Side-chain swaps in a minibinder against SdhE

The target is the FAD assembly factor SdhE from Burkholderiales.

Target sequence: MAADDQLLDERERSVIRWRCRRGLVENDLFIEQFFARHGQALTHGQAQALALLMDLSDNDLLDLLLRRKEPSGVQDTAAVRQLLELIRRPAPSPLG

Starting sequence of the 85-residue minibinder: SRRALRGLRRVVRIYLRNPKKIDVEEFKRLFRENLAEFLEKVSDDDFDEVAEKILRFMKRNKVSEDFYVRYLGDGLNYLIAVANQ

The two are predicted to dock like this:
């Protein structure tokens, strides 16, 4: 399969971006900020880690994003933990 | 695709004016009527999937029309991506 370090192409990025839309706006704001910061340089490894997070319920995902929980079970991988720290970081404020 | 985004805005606006009178089948019809000309190769199943997800989001959240259009425009990008495989 594609190496984990290979970048997604534009089509693959559009597909995963839409599939990561959850429908609970609190989660989706975190996810939107992540894609704004990192979306142009997503790797296949990051896409796999996103897929694992997207298996969670909306409430469980929100608890992870708000640091009320840490990953467990199948989500407890180095890749997921690294990705989660990127999602948890707030976007820089616009100057002005 | 500025015209496609205007079509999405029109559908969102129609829904927001009277959400209780627009069920899922009417929303799918409005979505298809306003967007199909821009997305010629998109299957009915893909249109319906995206329309249903958009409607679920709008029923679940109370955000501005502009936020809906920007947030849900990703669904249009998805439809373009799957149509061009």
């Amino acid at each position: 399969m594609a190496a984990d370090d290979q970048l997604l192409d534009e089509r693959e990025r559009s597909v995963i971006r839409w599939r990561c839309r959850r429908g609970l706006v609190e989660n989706d704001l975190f996810i939107e900020q992540f894609f704004a910061r990192h979306g142009q340089a997503l790797t296949h490894g990051q896409a796999q880690a996103l897929a694992l997070l997207m298996d969670l319920s909306d409430n469980d995902l929100l608890d992870l994003l708000l640091r009320r929980k840490e990953p467990s079970g199948v989500q407890d991988t180095a890749a997921v933990r690294q990705l989660l720290e990127l999602i948890r970081r707030p976007a820089p404020s616009p100057l002005g | 695709s500025r015209r496609a985004l205007r079509g999405l805005r029109r559908v969102v606006r129609i829904y927001l004016r009277n959400p209780k009178k627009i069920d899922v089948e009417e929303f799918k019809r409005l979505f298809r009527e306003n967007l199909a000309e821009f997305l010629e190769k998109v299957s009915d199943d893909d249109f319906d999937e995206v329309a249903e997800k958009i409607l679920r989001f709008m029923k679940r959240n109370k955000v501005s029309e502009d936020f809906y259009v920007r947030y849900l425009g990703d669904g249009l990008n998805y439809l373009i991506a799957v149509a061009n495989q």

Every structure and every effect on binding described here is a computed prediction, not a measurement.

The first variant applies V50L to the starting design, our initial template, and predicted binding is much weaker. In the template, Val50 on the binder's third helix rests against the target's Trp18. Leucine is also hydrophobic, but it is longer and branches differently, and the variant has no reliably modelled binding position. Space beside the tryptophan ring may be limited, and valine stays.

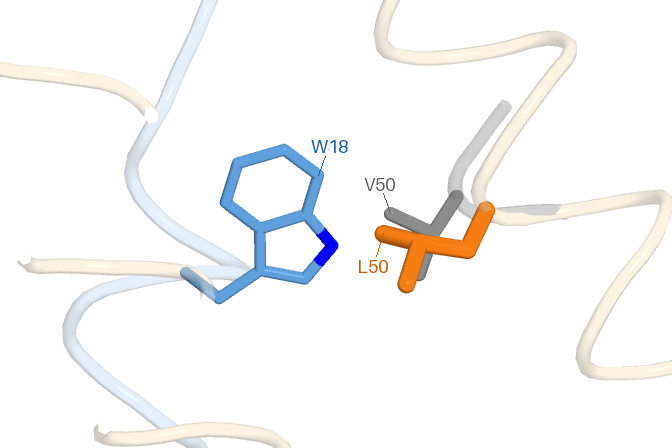
V50L overlaid on the template's pose near target Trp18, with the old side chain in gray, the new one in orange and the target in blue. Each close-up shows one of several predicted models, with close polar atoms joined by dashes; the text goes by what most predictions agree on, which may be fewer bonds.

Pairing E40L with Y71F is strongly disfavored by the calculation. Binder Glu40, on helix 2, has no lasting contact with the target, whereas Tyr71, on helix 4, lies against the target's Arg21 and Asp28 and hydrogen bonds to the latter. The swaps remove a charge and a hydroxyl group, but the resulting complex is too uncertain to show which loss matters. Neither swap is carried forward from this variant.

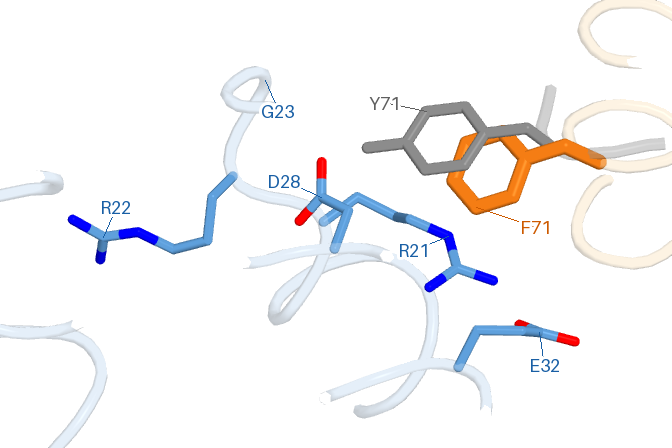
Y71F overlaid on the template's pose, with target Arg21, Asp28 and Glu32.

With Y78H, predicted affinity decreases sharply. Tyr78, on binder helix 4, touches the target's Val15 and Trp18 and hydrogen bonds to its Arg19. Histidine is smaller and more polar, so it probably covers this hydrophobic patch less well, although there is no dependable pose to inspect. The template is unchanged.

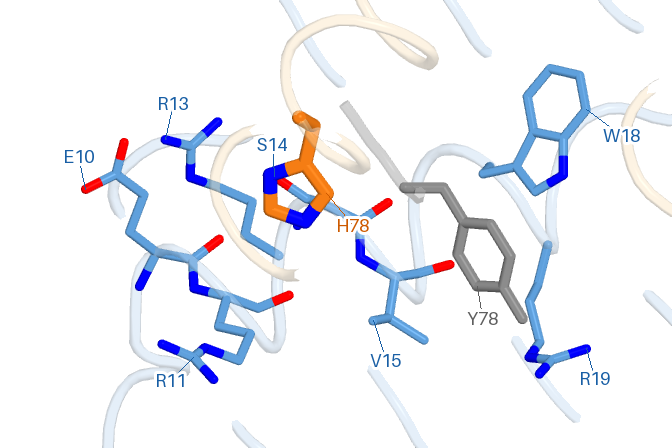
Y78H overlaid on the template's pose, with target Val15, Trp18 and Arg19.

The combination of Y78E and V82W is predicted to be highly deleterious. Glutamate puts a charge where the binder's tyrosine ring meets target Val15 and Trp18, while tryptophan adds bulk one turn along, where Val82 only grazes target Val15. Either could explain why the binder can no longer be placed with confidence, and both are dropped.

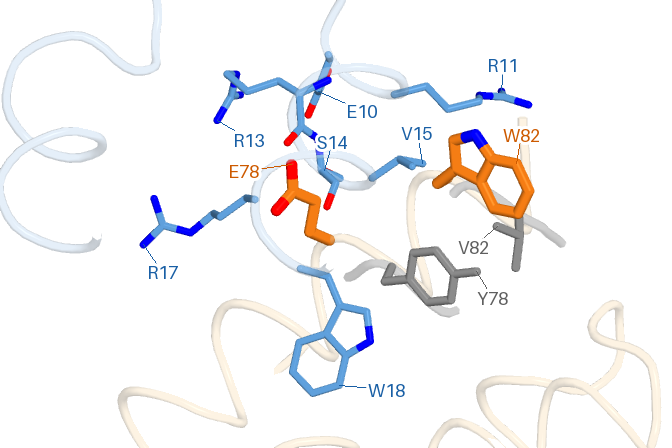
Y78E and V82W overlaid on the template's pose, with target Arg11, Val15 and Trp18.

After G75R, the modelled interface deteriorates severely. Gly75, on binder helix 4, makes only glancing contact with target Trp18. Having no side chain may be useful here: arginine would plausibly crowd that ring and bring positive charge toward the target's Arg19 and Arg21. No convincing complex emerges, and glycine is retained.

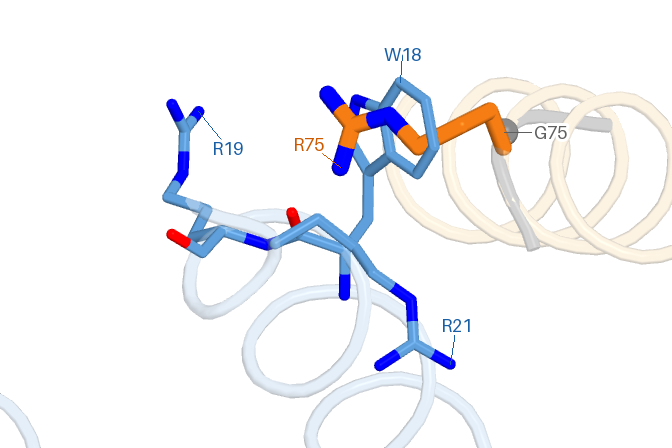
G75R overlaid on the template's pose, with target Trp18, Arg19 and Arg21.

K53Y and L72W together make predicted binding far weaker. Lys53, on binder helix 3, lies along the target's Trp18 and Arg21 and hydrogen bonds to the backbone of both, an arrangement a rigid tyrosine is unlikely to reproduce. Binder Leu72, on helix 4, just brushes Trp18, and a tryptophan there may not fit. The variant's pose is uncertain, the two effects cannot be separated, and the template stands.

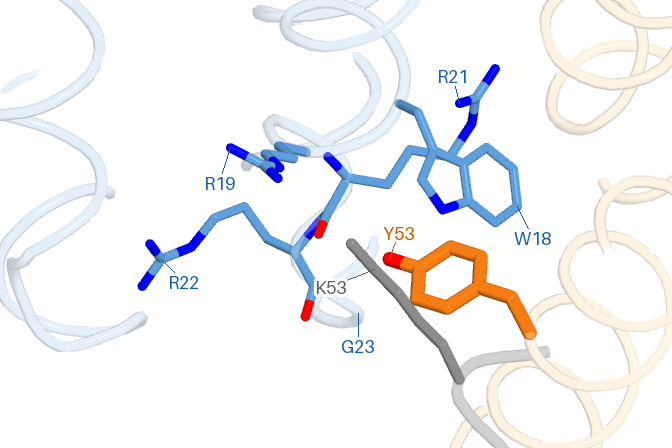
K53Y with target Trp18, Arg19 and Arg21.

The next variant combines F67M and Y71F, and predicted binding is far stronger. On binder helix 4, Met67 keeps the contacts that phenylalanine makes with target Val25 and Leu29. Phe71 gives up the tyrosine's contact and hydrogen bond with target Asp28, stays against Arg21 and now meets Trp18. The binder's Asp74 also settles against Arg21. A purely hydrophobic ring may sit better beside Trp18, though this pair alone cannot assign the credit. Since Y71F also appears in the disfavored pairing with E40L, the accompanying swap evidently matters. This variant becomes the template.

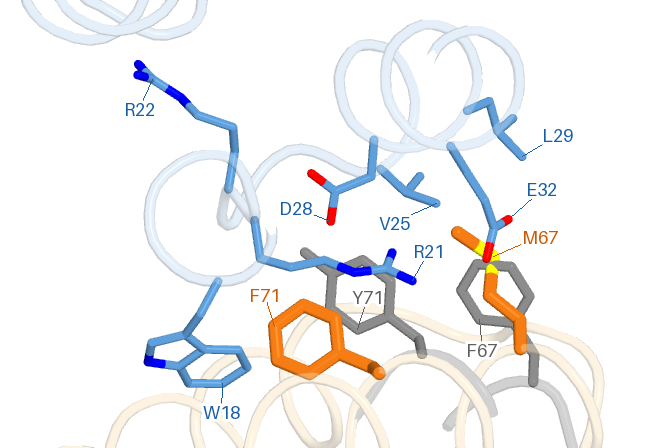
F67M and Y71F with target Trp18, Arg21, Val25, Asp28 and Leu29.

On this template, V50I is strongly disfavored by the calculation. Isoleucine keeps the branching of binder Val50 and adds a single carbon beside target Trp18, yet no reliable pose is found. Two slightly larger residues have now fared alike, which suggests a tight size limit. Valine remains.

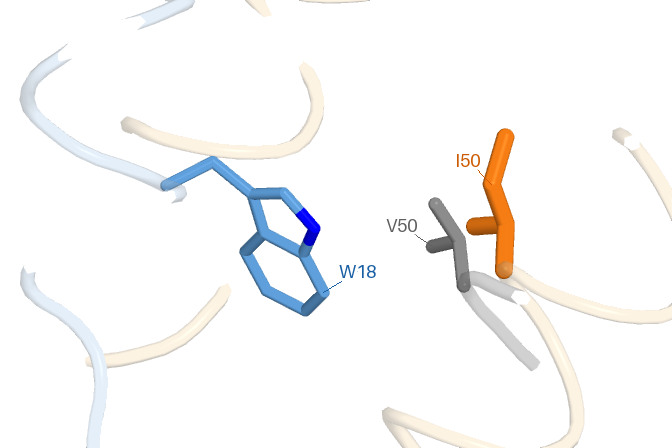
V50I overlaid on the template's pose, with target Trp18.

Introducing N61H with D74N causes a large decrease in predicted affinity. Asn61, in the binder loop between helices 3 and 4, hydrogen bonds to the backbone of target Gly23 and touches Val25. Asp74, on binder helix 4, forms salt bridges with target Arg17 and Arg21. Histidine could disturb the loop's fit, and asparagine removes the charge those bridges need. The complex is too uncertain to distinguish these causes, and the pair is discarded.

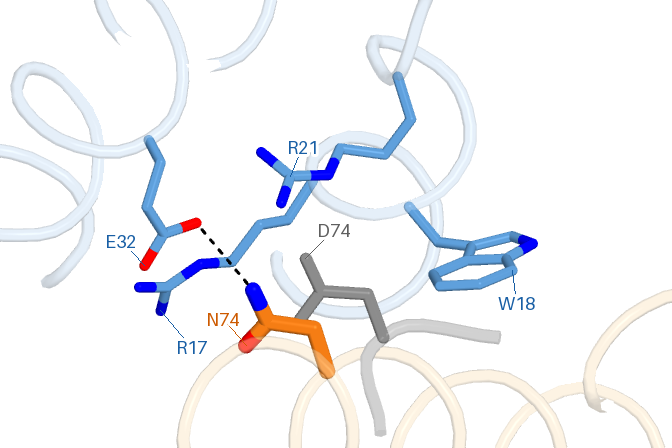
D74N with target Arg17, Trp18 and Arg21.

When K53I is combined with G75P, the modelled interface deteriorates greatly. Isoleucine lacks the amino group that binder Lys53 offers to the backbone of target Trp18 and Arg21, and proline at position 75 is likely to distort binder helix 4. Either might account for the lack of a credible binding position, and neither is kept.

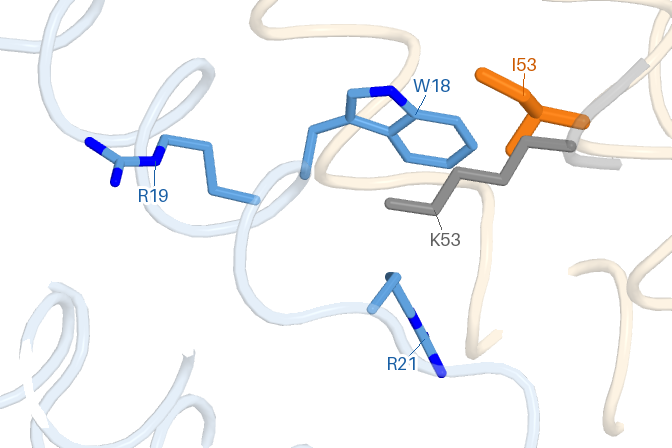
K53I overlaid on the template's pose, with target Trp18, Arg19 and Arg21.

Taken alone, D74N is predicted to be strongly deleterious. Binder Asn74 still touches target Trp18 but loses the salt bridges and packing with Arg17 and Arg21. The effect spreads: binder Phe57 leaves target Val25, and binder Met67 leaves both Val25 and Leu29. Because asparagine and aspartate are so close in shape, the negative charge appears to be what holds this arrangement together. The template keeps Asp74.

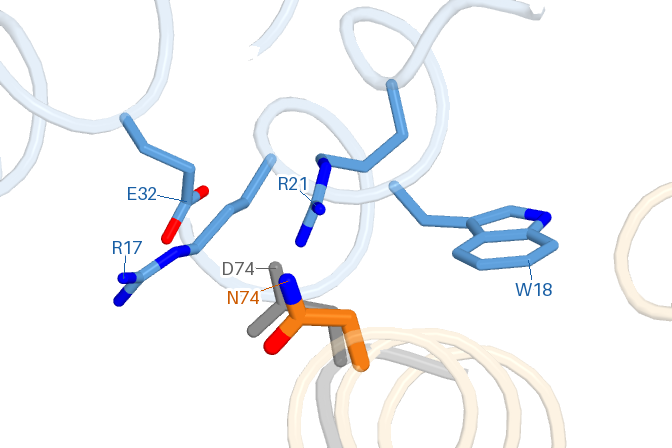
D74N with target Arg17, Trp18, Arg21 and Glu32.

With F71R, predicted binding is much weaker. Binder Arg71 still lies against target Trp18 and Arg21, and it adds a salt bridge to Asp28 and a hydrogen bond to the backbone of Arg22. However, it also places a positive charge next to Arg21, while binder Met67 loses target Val25 and binder Asp74 fits less closely against Arg21. Repulsion probably outweighs the new bonds, a reminder that added contacts need not help. Phe71 stays.

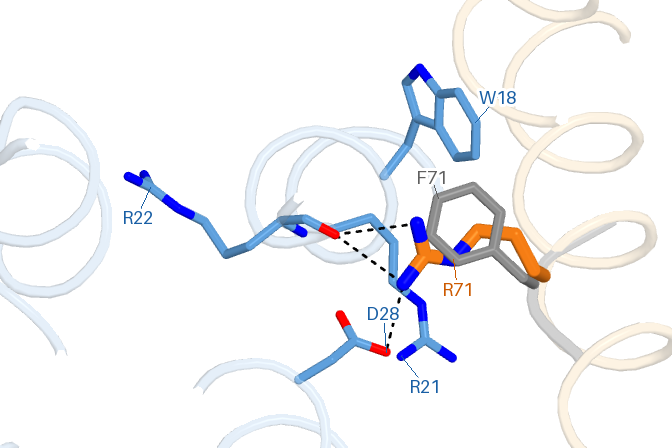
F71R with target Trp18, Arg21, Arg22 and Asp28.

The pair R60Q and V82L is predicted to be roughly neutral. In the template, Arg60 on binder helix 3 only skims target Gly23, whereas glutamine hydrogen bonds to that residue's backbone. Binder Leu82 loses the valine's faint contact with target Val15, and binder Arg70 comes near the like charge of target Arg21. These changes may cancel or may simply matter little, and the template is not replaced.

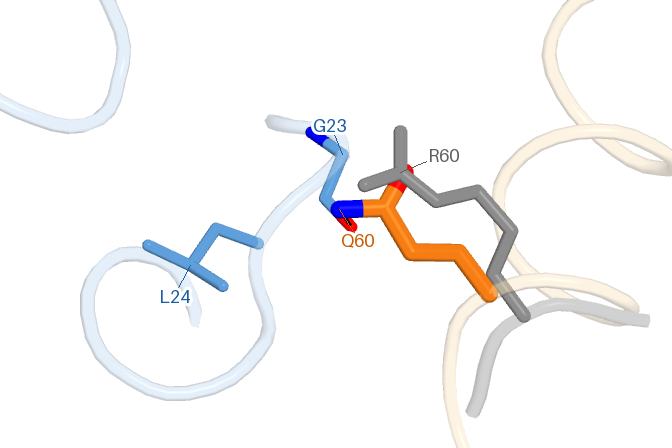
R60Q with target Gly23 and Leu24.

For R60E with G75I, predicted affinity decreases steeply. Both original binder residues touch the target only lightly, at Gly23 and Trp18 respectively, yet the variant has no trustworthy pose. Crowding at position 75 would fit the other variants that replace this glycine, but the charge reversal at position 60 may also contribute. Both swaps are set aside.

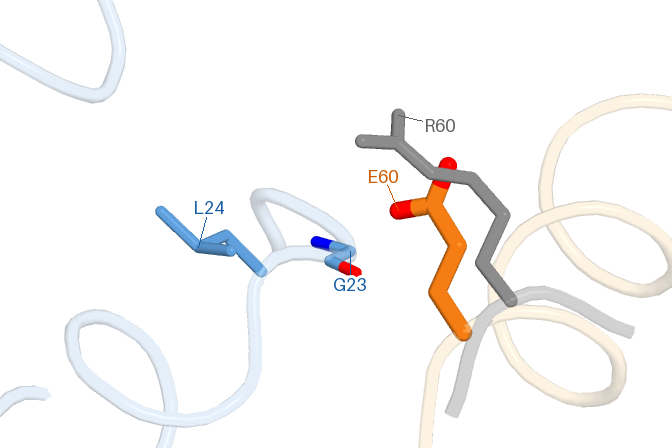
R60E with target Gly23 and Leu24.

The single swap F38K is favored by the calculation. Position 38 lies on binder helix 2, where neither phenylalanine nor lysine makes steady contact with the target. Elsewhere, close packing is lost between binder Arg70 and target Glu32, and between binder Asp74 and target Arg21. The contacts do not explain the gain, which may act indirectly through the binder's own fold. This variant becomes the template.

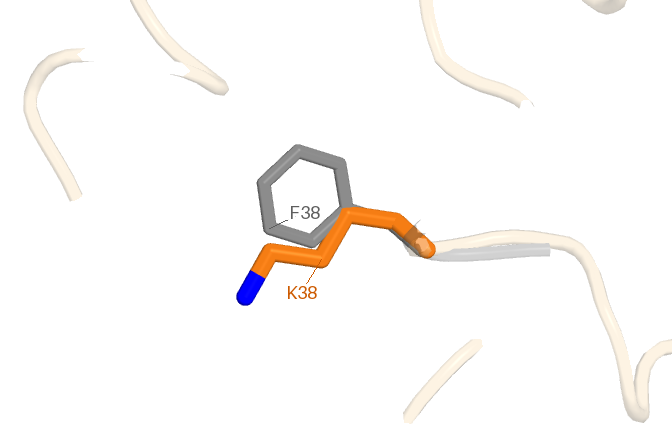
F38K, with no target residue near enough to be drawn.

Y78V makes predicted binding far weaker. In the template, binder Tyr78 spans target Val15 and Trp18. Valine is hydrophobic but much shorter, and the variant cannot be positioned reliably. Together with the histidine and glutamate variants, this suggests that the site needs the reach of a large aromatic side chain, and tyrosine is retained.

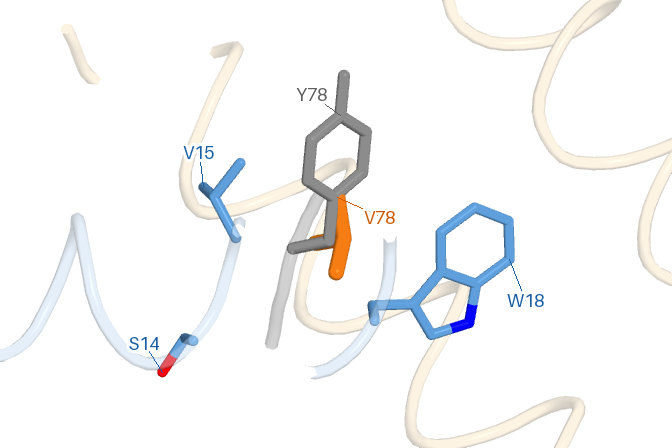
Y78V with target Ser14, Val15 and Trp18.

M67F restores the starting residue and leaves predicted affinity about the same. Binder Met67 touches target Val25, Asp28 and Leu29, whereas Phe67 touches Leu29 and Glu32, and binder Asp74 regains its packing against target Arg21. Either hydrophobic residue seems to serve. This points to Y71F as the likelier source of the earlier joint gain, although the comparison now includes Lys38. The template keeps methionine.

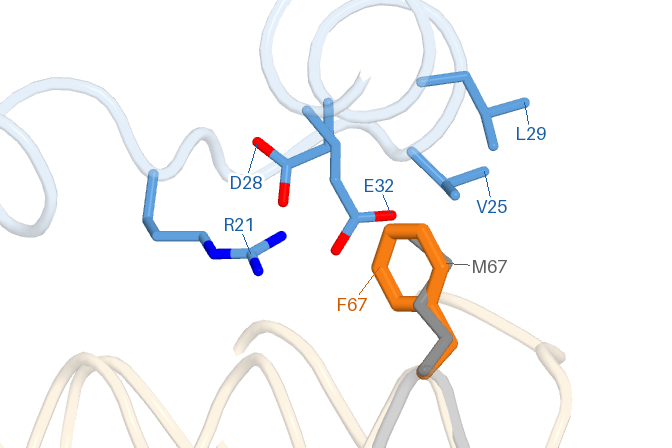
M67F with target Val25, Asp28, Leu29 and Glu32.

The best design overall carries F38K, F67M and Y71F. Its interface is modelled with confidence, and its predicted binding is far stronger than that of the starting design.

Final sequence: SRRALRGLRRVVRIYLRNPKKIDVEEFKRLFRENLAEKLEKVSDDDFDEVAEKILRFMKRNKVSEDMYVRFLGDGLNYLIAVANQ

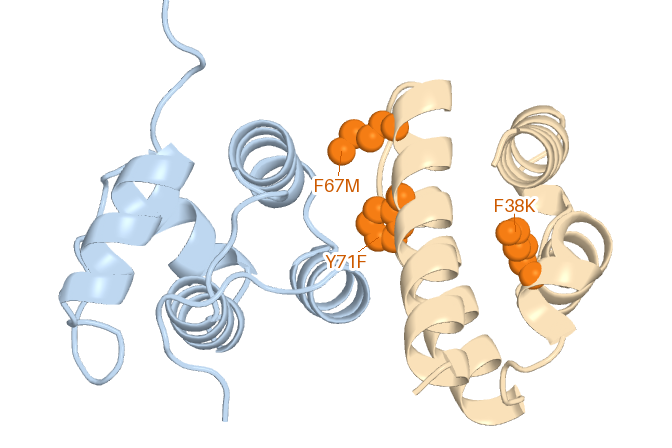
The whole final complex, with the target in pale blue, the binder in pale orange and the side chains that differ from the start as orange spheres.

The predictions favor a binder that fits helices 3 and 4 closely around the target's Trp18 and Arg21. Around Trp18, the binder supplies a compact valine at position 50, hydrophobic Ile54, a nonpolar ring at 71 and a large aromatic at 78, which also covers target Val15. The main polar contacts appear to be binder Lys53, which reaches the target backbone, and Asp74, whose negative charge pairs with target Arg17 and Arg21.

A second patch, around target Gly23, Val25 and Leu29, takes backbone hydrogen bonds from binder Asn61 and hydrophobic contacts from Phe57, Val63 and position 67, where methionine and phenylalanine fare about equally. At the edges, binder Arg70 pairs with target Glu32, and binder Ala81 rests on target Arg11. Away from the interface, lysine is preferred to phenylalanine at binder position 38, for reasons that remain unclear.

The calculations argue against enlarging binder Val50, shrinking Tyr78, neutralizing Asp74 or placing a positive charge at position 71. Every variant that replaces binder Gly75 or Lys53 is also disfavored, although the lysine is only ever changed alongside another residue.